Researcher: The target's only tryptophan lies on a strand at the binding site. The protein is a DUF3892 domain-containing protein from Algoriphagus, possibly just one domain of it.

Its sequence is: MTRLRILCCKKFQDSEQKIEITQVGGVNARGEKWAISTKDAVHGIQNGDYEFYIVHEFQELEVLVSEDPEKHLFARGLGYLHNLLEDLPDCP

The starting antibody Fv is: VH: QVQLVESGGGLVKPGGSLRLSCAASGFTFSDDIMSWVRQAPGKGLEWVGRIRFKASNYTTDYAAPVKGRFTFSRDDSKNTLYLQMSSLKTEDTALYYCTTVGIDTKSSSGEKEYWGQGTLVTVSS VL: DIQMTQSPSSLSASVGDRVTITCRASQSIGNQLNWYQQKPGKAPKFLIYAADSLAGGVPSRFRGSGSGTDFTLTISSLQPEDFATYYCQQKNKTSSTFGQGTKVEIK

In silico complex, binder last:
Amino acid sequence: MTRLRILCCKKFQDSEQKIEITQVGGVNARGEKWAISTKDAVHGIQNGDYEFYIVHEFQELEVLVSEDPEKHLFARGLGYLHNLLEDLPDCP
Amino acid sequence: QVQLVESGGGLVKPGGSLRLSCAASGFTFSDDIMSWVRQAPGKGLEWVGRIRFKASNYTTDYAAPVKGRFTFSRDDSKNTLYLQMSSLKTEDTALYYCTTVGIDTKSSSGEKEYWGQGTLVTVSS
Amino acid sequence: DIQMTQSPSSLSASVGDRVTITCRASQSIGNQLNWYQQKPGKAPKFLIYAADSLAGGVPSRFRGSGSGTDFTLTISSLQPEDFATYYCQQKNKTSSTFGQGTKVEIK
């Protein structure tokens, strides 16, 4: 299981009003729910075990790992300036 | 249940060719990255390479000792991974495993890695 | 290519001992390190990923640690089923390298 659509995430906003994505999740092709921490998602992307994408306005956008020392997940494009992962619903 | 079953191993002379197969079941094969790992008798593990899925145009990566001689392919309609070996050398003698990675669907974190039982390739005069 | 060097190549230990195995990378690999256990005649068993994350079904006596170039696998109280050969592995988007292995034998 290595290419996955992210359908939801867990978000945390600290007192500095920065949004942190701590978990991502979805449903695989067999209808099974999955969830993975941001740490494990970053690890899997960087070692080539996983590829993640979102669908926004009927477009697939690749989920990437930031270059800064605080590795975080992001998806940008379609004319938006913010991280589109932040627009996903919370995971149940 | 995830299962991987390798086949096609055997005895072959140096310079010869051989095609290995890995039959997969119990998961969505078409979305998976598949890998080959080998182990010479009495020796350690050696990564051979990987092949990606259709959405990545089946791109491949090979270990240096096999690059140019080994070719990976897959048939998603048959859930089967292939390893075509050519210009075989005695140092290619090994048990060949296919492997893949999955996420544990019953926990919020946790990788699982699945291995077949291997198929033995012997390259000898 | 990244070289992975394990130490020791073999060790003898008794049931109940604390066992430590090290793995050194020739360059920084962050936390991109796995550990495997292999018994004779069997396929390798996945133990640890991301340097310190325990794979599903692996007993809590196994612990991974380290980052960058220096990594350690610790077995806190060796059990009879833990006598095996252990391998570290680094993996990135284009390649992977295993260490040469560490054989853990009964004393």
């Amino acid at each position: 299981m290595t290419r996955l659509r992210i359908l939801c995430c867990k978000k945390f906003q600290d007192s500095e009003q920065k949004i942190e994505i701590t978990q991502v999740g979805g449903v695989n092709a067999r209808g099974e729910k999955w969830a993975i921490s941001t740490k494990d998602a970053v690890h899997g992307i960087q070692n080539g075990d996983y590829e993640f994408y979102i669908v926004h306005e009927f477009q697939e956008l690749e989920v990437l790992v930031s270059e800064d020392p605080e590795k975080h997940l992001f998806a940008r494009g379609l004319g938006y300036l913010h991280n589109l992962l932040e627009d996903l619903p919370d995971c149940p | 249940q995830v299962q991987l079953v390798e086949s096609g191993g055997g005895l072959v002379k140096p310079g010869g060719s051989l095609r290995l197969s890995c039959a997969a079941s119990g998961f969505t094969f078409s979305d998976d990255i598949m890998s080959w790992v080998r182990q010479a008798p009495g020796k350690g593990l050696e990564w051979v390479g990987r092949i990606r899925f259709k959405a990545s145009n089946y791109t491949t990566d090979y270990a240096a000792p096999v690059k140019g001689r080994f070719t990976f392919s897959r048939d998603d309609s048959k859930n089967t991974l292939y390893l075509q070996m050519s210009s075989l050398k005695t140092e290619d003698t090994a048990l060949y495993y296919c492997t893949t990675v999955g996420i544990d669907t019953k926990s919020s974190s946790g990788e699982k890695e699945y291995w077949g039982q291997g198929t033995l390739v012997t390259v000898s005069s | 290519d990244i070289q992975m060097t394990q130490s020791p190549s073999s060790l003898s230990a008794s049931v109940g001992d604390r066992v430590t195995i090290t793995c050194r990378a020739s360059q920084s690999i962050g936390n991109q390190l796995n550990w495997y256990q292999q018994k004779p005649g069997k396929a390798p068993k996945f133990l640890i990923y991301a340097a310190d994350s325990l794979a599903g079904g692996v007993p809590s006596r196994f612990r991974g640690s380290g980052s960058g170039t220096d990594f350690t696998l610790t077995i806190s109280s060796l059990q009879p089923e833990d006598f095996a050969t252990y391998y570290c592995q680094q993996k990135n988007k284009t390649s992977s390298t295993f260490g040469q292995g560490t054989k853990v034998e009964i004393k």

How should I read the results?

Modeller: Every structure and effect here comes from a computer prediction, with nothing measured. H: and L: mark the antibody's heavy and light chains, each numbered sequentially, and unprefixed residues, like that tryptophan, W34, are the target's. Each variant is compared with the parent, the best design so far.

Researcher: What does I to V at position H:103 do?

Modeller: Predicted affinity decreases. The CDR-H3 isoleucine rests against W34, I36 and Y50. Valine is a carbon shorter and may fill this hydrophobic patch less well, though the variant's pose is too uncertain to tell.

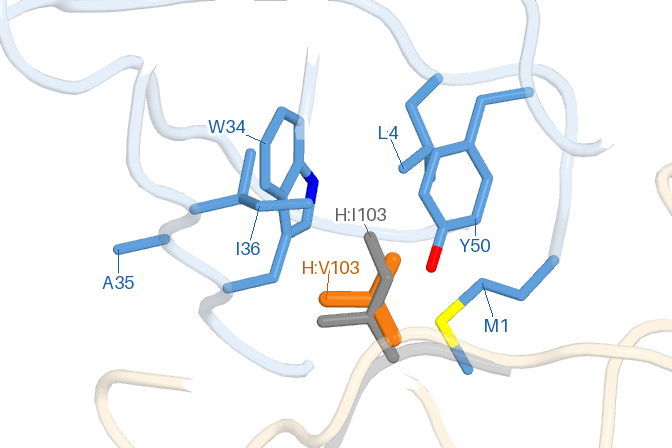
I to V at H:103 near W34, I36 and Y50, with the old side chain gray, the new orange and target residues blue. Throughout, dashed lines are the polar contacts of just the one model drawn; the text counts only contacts that most of the models share.

Researcher: And V to G at position H:101, with E to D at position H:111?

Modeller: That is a predicted loss. In the parent, H:V101 lies against D49 and Y50, while H:E111 hydrogen-bonds to Y50 near the like charge of D49. Glycine removes a side chain and aspartate keeps the charge, but no reliable pose emerges and neither edit can be singled out.

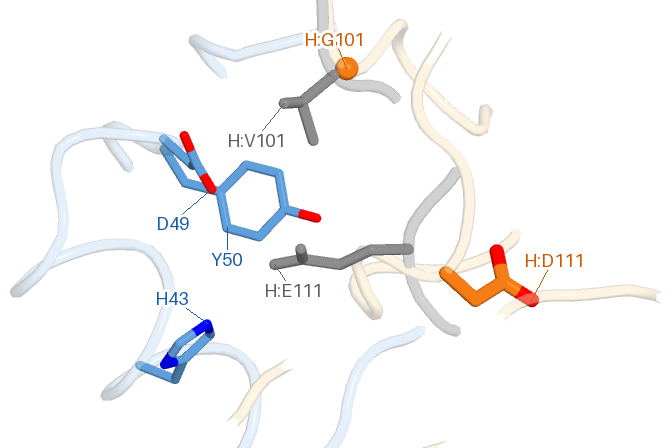
V to G at H:101 and E to D at H:111, overlaid on the parent's pose near D49 and Y50.

Researcher: What about I to L at position H:33, in CDR-H1?

Modeller: Predicted affinity is essentially unchanged, so the parent stays. Isoleucine touches T2 and makes a backbone hydrogen bond to it, whereas leucine only grazes G48. Heavy-chain contacts with R3 and E51 fall away while L:Q32 gains a hydrogen bond to Q46, perhaps balancing out.

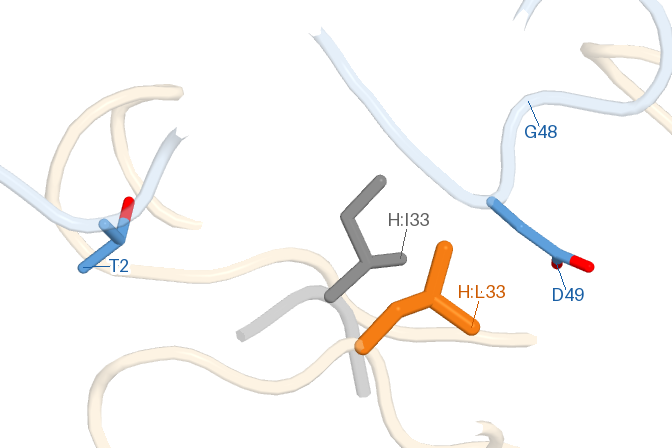
I to L at H:33, beside T2, G48 and D49.

Researcher: How does E to I at position H:111 fare?

Modeller: Predicted affinity increases, making this the parent. Isoleucine gives up the hydrogen bond to Y50 but still lies against it, and also reaches D40. L:Q32 bonds to Q46 here too. Removing a negative charge beside D49 probably outweighs the lost bond.

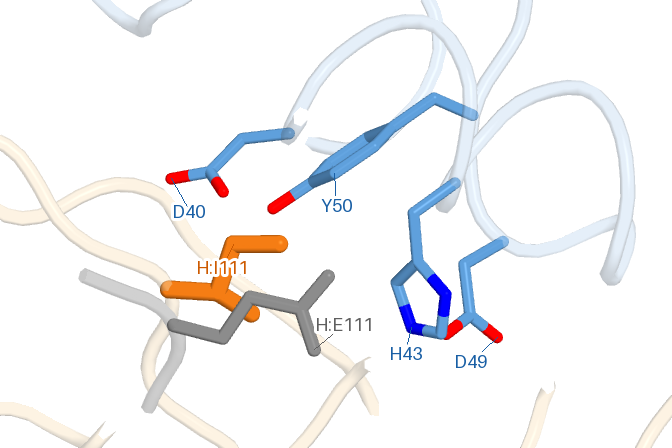
E to I at H:111, with D40, D49 and Y50.

Researcher: Suppose D to N at position H:32 comes with I to L at position H:33?

Modeller: The pair brings a predicted gain and is carried forward. Asparagine brushes M1 and T2, as aspartate does in the parent, and leucine trades firmer contact with T2 for light touches on T2, G48 and D49. These contacts don't explain the gain. Leucine alone is neutral on the earlier parent, which hints at the charge removal, but asparagine is not isolated.

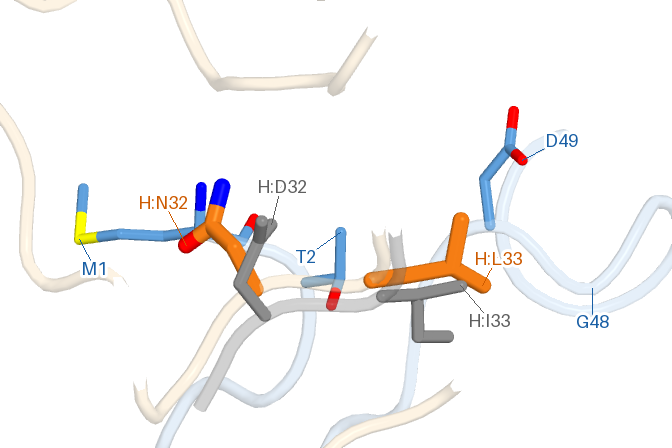
D to N at H:32 and I to L at H:33, near M1, T2, G48 and D49.

Researcher: Then L to S at position H:33?

Modeller: The result is a predicted loss. Serine replaces leucine's glancing contacts with hydrogen bonds to the backbone of M1, and H:V101 gains one to T2, but H:I111 leaves D40. The new bonds apparently don't compensate for losing a larger, nonpolar side chain.

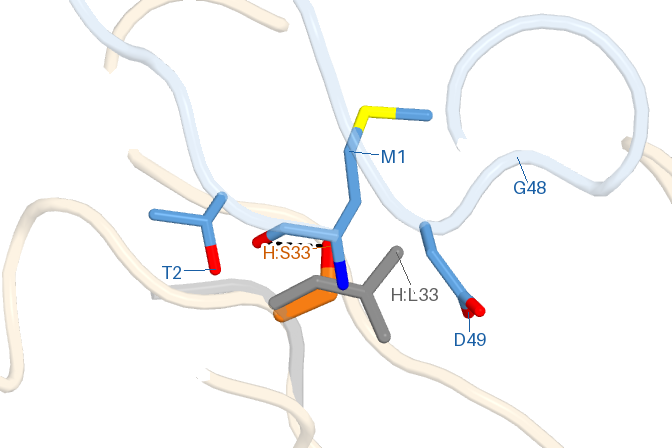
L to S at H:33, with M1, T2, G48 and D49.

Researcher: On the light chain, what of Q to T at position L:32 and A to L at position L:55?

Modeller: Predicted affinity decreases sharply. The CDR-L1 glutamine hydrogen-bonds to H43 and Q46 on the target's helix, while the shorter threonine scarcely reaches H43. L:K91 also sits less closely against D49. Neither residue at L:55 makes a lasting contact, so the missing bonds are the likelier cause, though the edits come together.

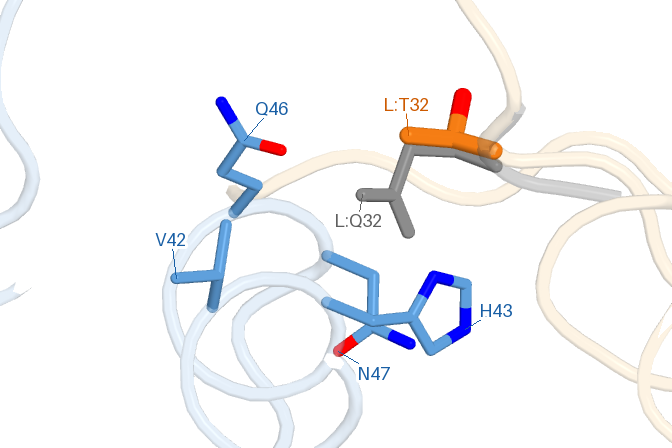
Q to T at L:32, facing H43 and Q46.

Researcher: How about T to W at position H:28, plus S to K at position L:53?

Modeller: Together they give a predicted loss. Tryptophan meets only A29, just as threonine does. Lysine turns serine's faint contact with K39 and D40 into a salt bridge to D40, but the bridge from L:D52 to K39 disappears, as does the bond from L:Q32 to Q46. The new pairing may come at the expense of existing ones.

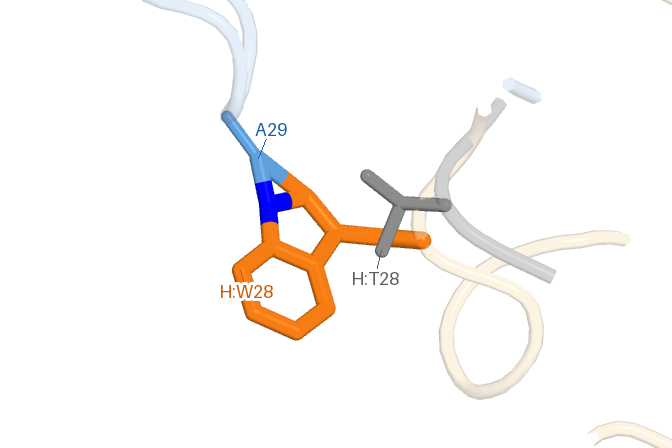
T to W at H:28, next to A29.

Researcher: What happens with T to E at position H:105 and Q to Y at position L:32?

Modeller: A large predicted loss follows. In the parent, H:T105 lies along E32 and K33, and L:Q32 bonds to the helix. Glutamate could repel E32 and tyrosine could crowd H43, but both are guesses, since the variant has no dependable pose.

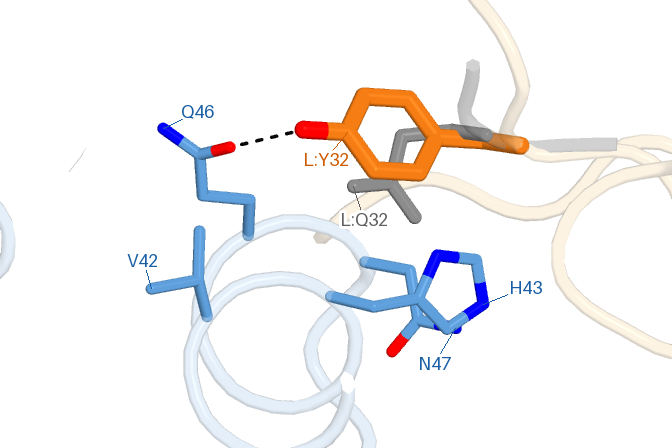
Q to Y at L:32, near H43 and Q46.

Researcher: And I to L at position H:103, with D to S at position L:52?

Modeller: Predicted affinity decreases. Leucine touches the same residues as isoleucine, namely L4, W34, I36 and Y50, while serine gives up the salt bridge to K39. That is the visible cost, although leucine's different branching may also matter.

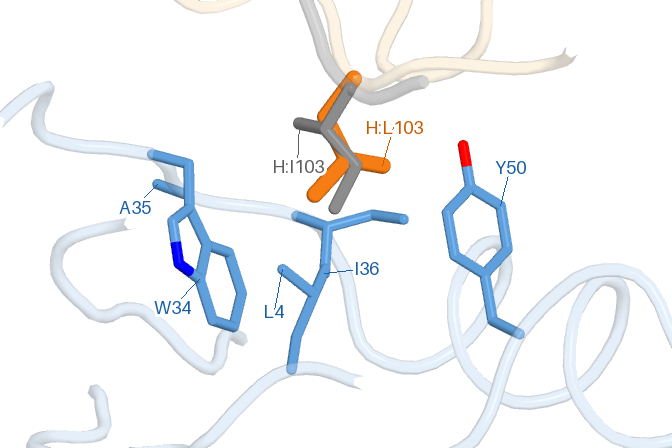
I to L at H:103, among L4, W34, I36 and Y50.

Researcher: What if I to L at position H:103 is paired with G to E at position H:102?

Modeller: This too is a predicted loss. Leucine again keeps the hydrophobic contacts. Glycine's backbone hydrogen bond to Y50 vanishes, glutamate merely skims M1, and L:K91 loosens against D49. The loop may need glycine's small size here, but leucine is present in both variants and could share responsibility.

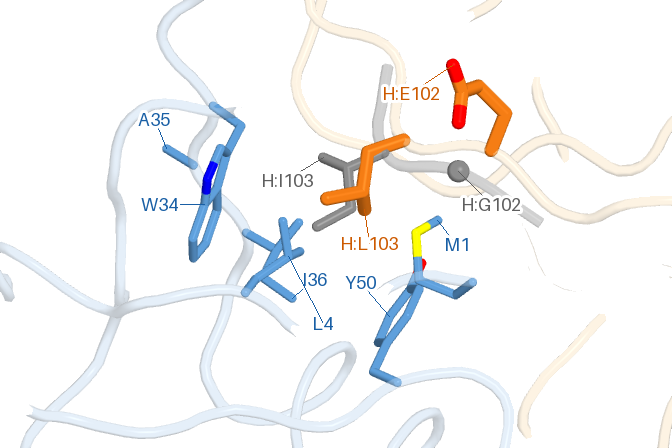
G to E at H:102 and I to L at H:103, with M1, W34, I36 and Y50.

Researcher: Does Y to I at position L:49, in the framework, matter?

Modeller: Yes, predicted affinity decreases. Tyrosine lies against D40 and H43 and hydrogen-bonds to D40. Isoleucine, with no hydroxyl, keeps only H43. A new bond from L:N34 to H43 seems not to make up for losing D40.

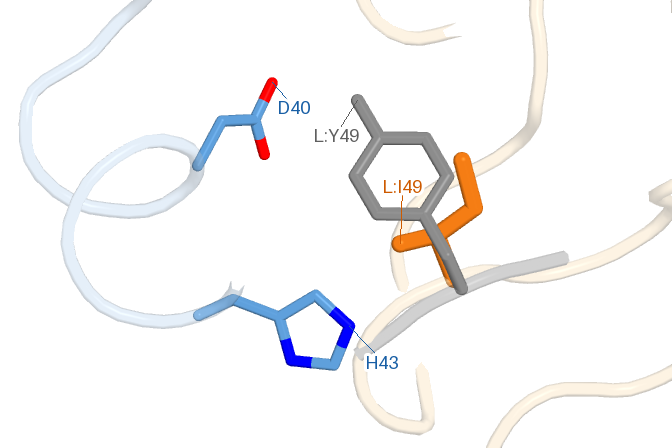
Y to I at L:49, beside D40 and H43.

Researcher: What is the effect of I to D at position H:111?

Modeller: The predicted loss is large. Aspartate restores a hydrogen bond to Y50, but drops the D40 contact and puts a negative charge back near D49. Both acids fare worse than isoleucine here, which suggests that repulsion costs more than the bond returns.

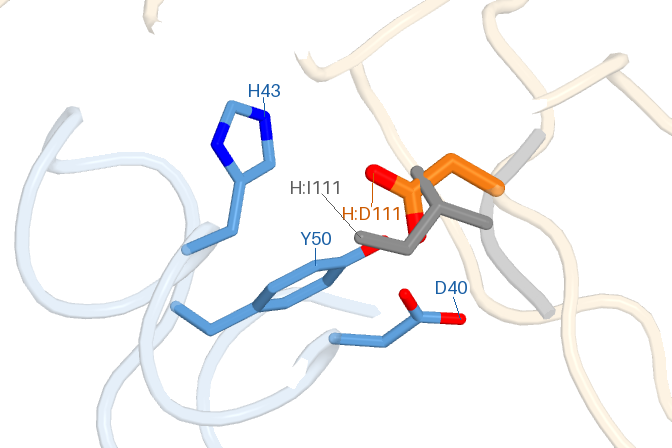
I to D at H:111, with D40, H43 and Y50.

Researcher: And S to T at position L:53?

Modeller: There is no clear change in predicted affinity, and the parent stays. Serine grazes K39 and D40, threonine only K39. The extra methyl seems to matter little at such a peripheral position.

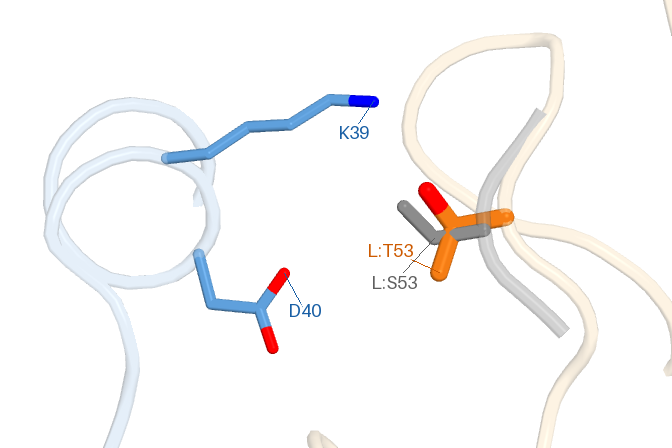
S to T at L:53, near K39 and D40.

Researcher: What about F to I at position H:53, with K to P at position H:112?

Modeller: Predicted affinity increases, and both edits are kept. In CDR-H2, phenylalanine touches T2, R3 and E51, and isoleucine only R3. Proline loses lysine's slight contact with Y50, and L:Q32 and L:Y49 ease away from H43. However, H:I103 now reaches F52, and H:D104 forms a backbone hydrogen bond with A35. CDR-H3 may be seated better, perhaps stiffened by proline, but the edits' contributions can't be separated.

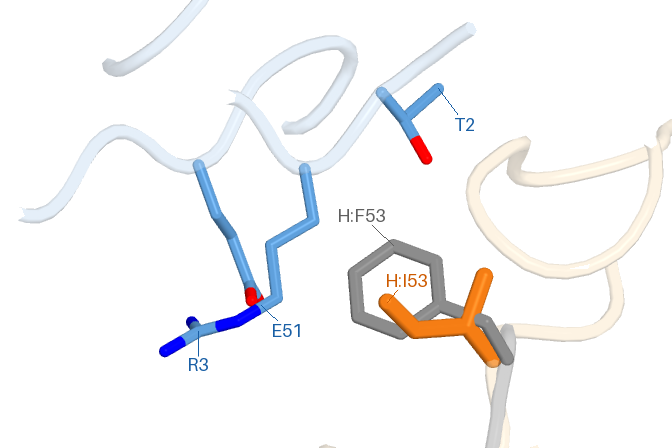
F to I at H:53, with T2, R3 and E51.

Researcher: Which design is best overall?

Modeller: That last variant, with H:N32, H:L33, H:I53, H:I111 and H:P112. Its predicted gain over the start is large, and its modelled interface is moderately confident.

Its sequence is: VH: QVQLVESGGGLVKPGGSLRLSCAASGFTFSDNLMSWVRQAPGKGLEWVGRIRIKASNYTTDYAAPVKGRFTFSRDDSKNTLYLQMSSLKTEDTALYYCTTVGIDTKSSSGIPEYWGQGTLVTVSS VL: DIQMTQSPSSLSASVGDRVTITCRASQSIGNQLNWYQQKPGKAPKFLIYAADSLAGGVPSRFRGSGSGTDFTLTISSLQPEDFATYYCQQKNKTSSTFGQGTKVEIK

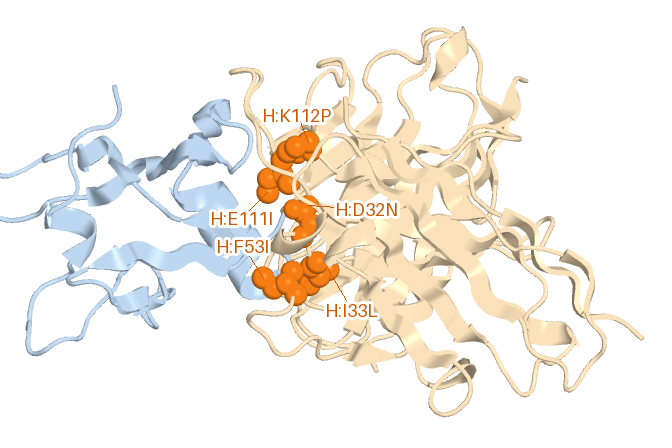
The final complex, with the target pale blue, the binder pale orange and side chains that differ from the start as orange spheres.

Researcher: So what does this target want from a binder?

Modeller: The predictions favor a hydrophobic CDR-H3, with isoleucine at H:103 against W34 and its neighbours L4, I36, Y50 and F52, and an uncharged side chain such as isoleucine at H:111. Less certainly, they favor valine at H:101 and glycine at H:102 beside Y50.

On the helix, they favor polar partners: tyrosine at L:49 for D40 and, judging from paired edits, glutamine at L:32 for H43 and Q46 and aspartate at L:52 for K39. L:K91 supplies a salt bridge to D49, though no edit tests it.

They disfavor an acid at H:111 near D49, a shorter side chain at H:103 and serine at H:33. They also caution against adding a hydrogen bond or salt bridge at the cost of contacts already in place.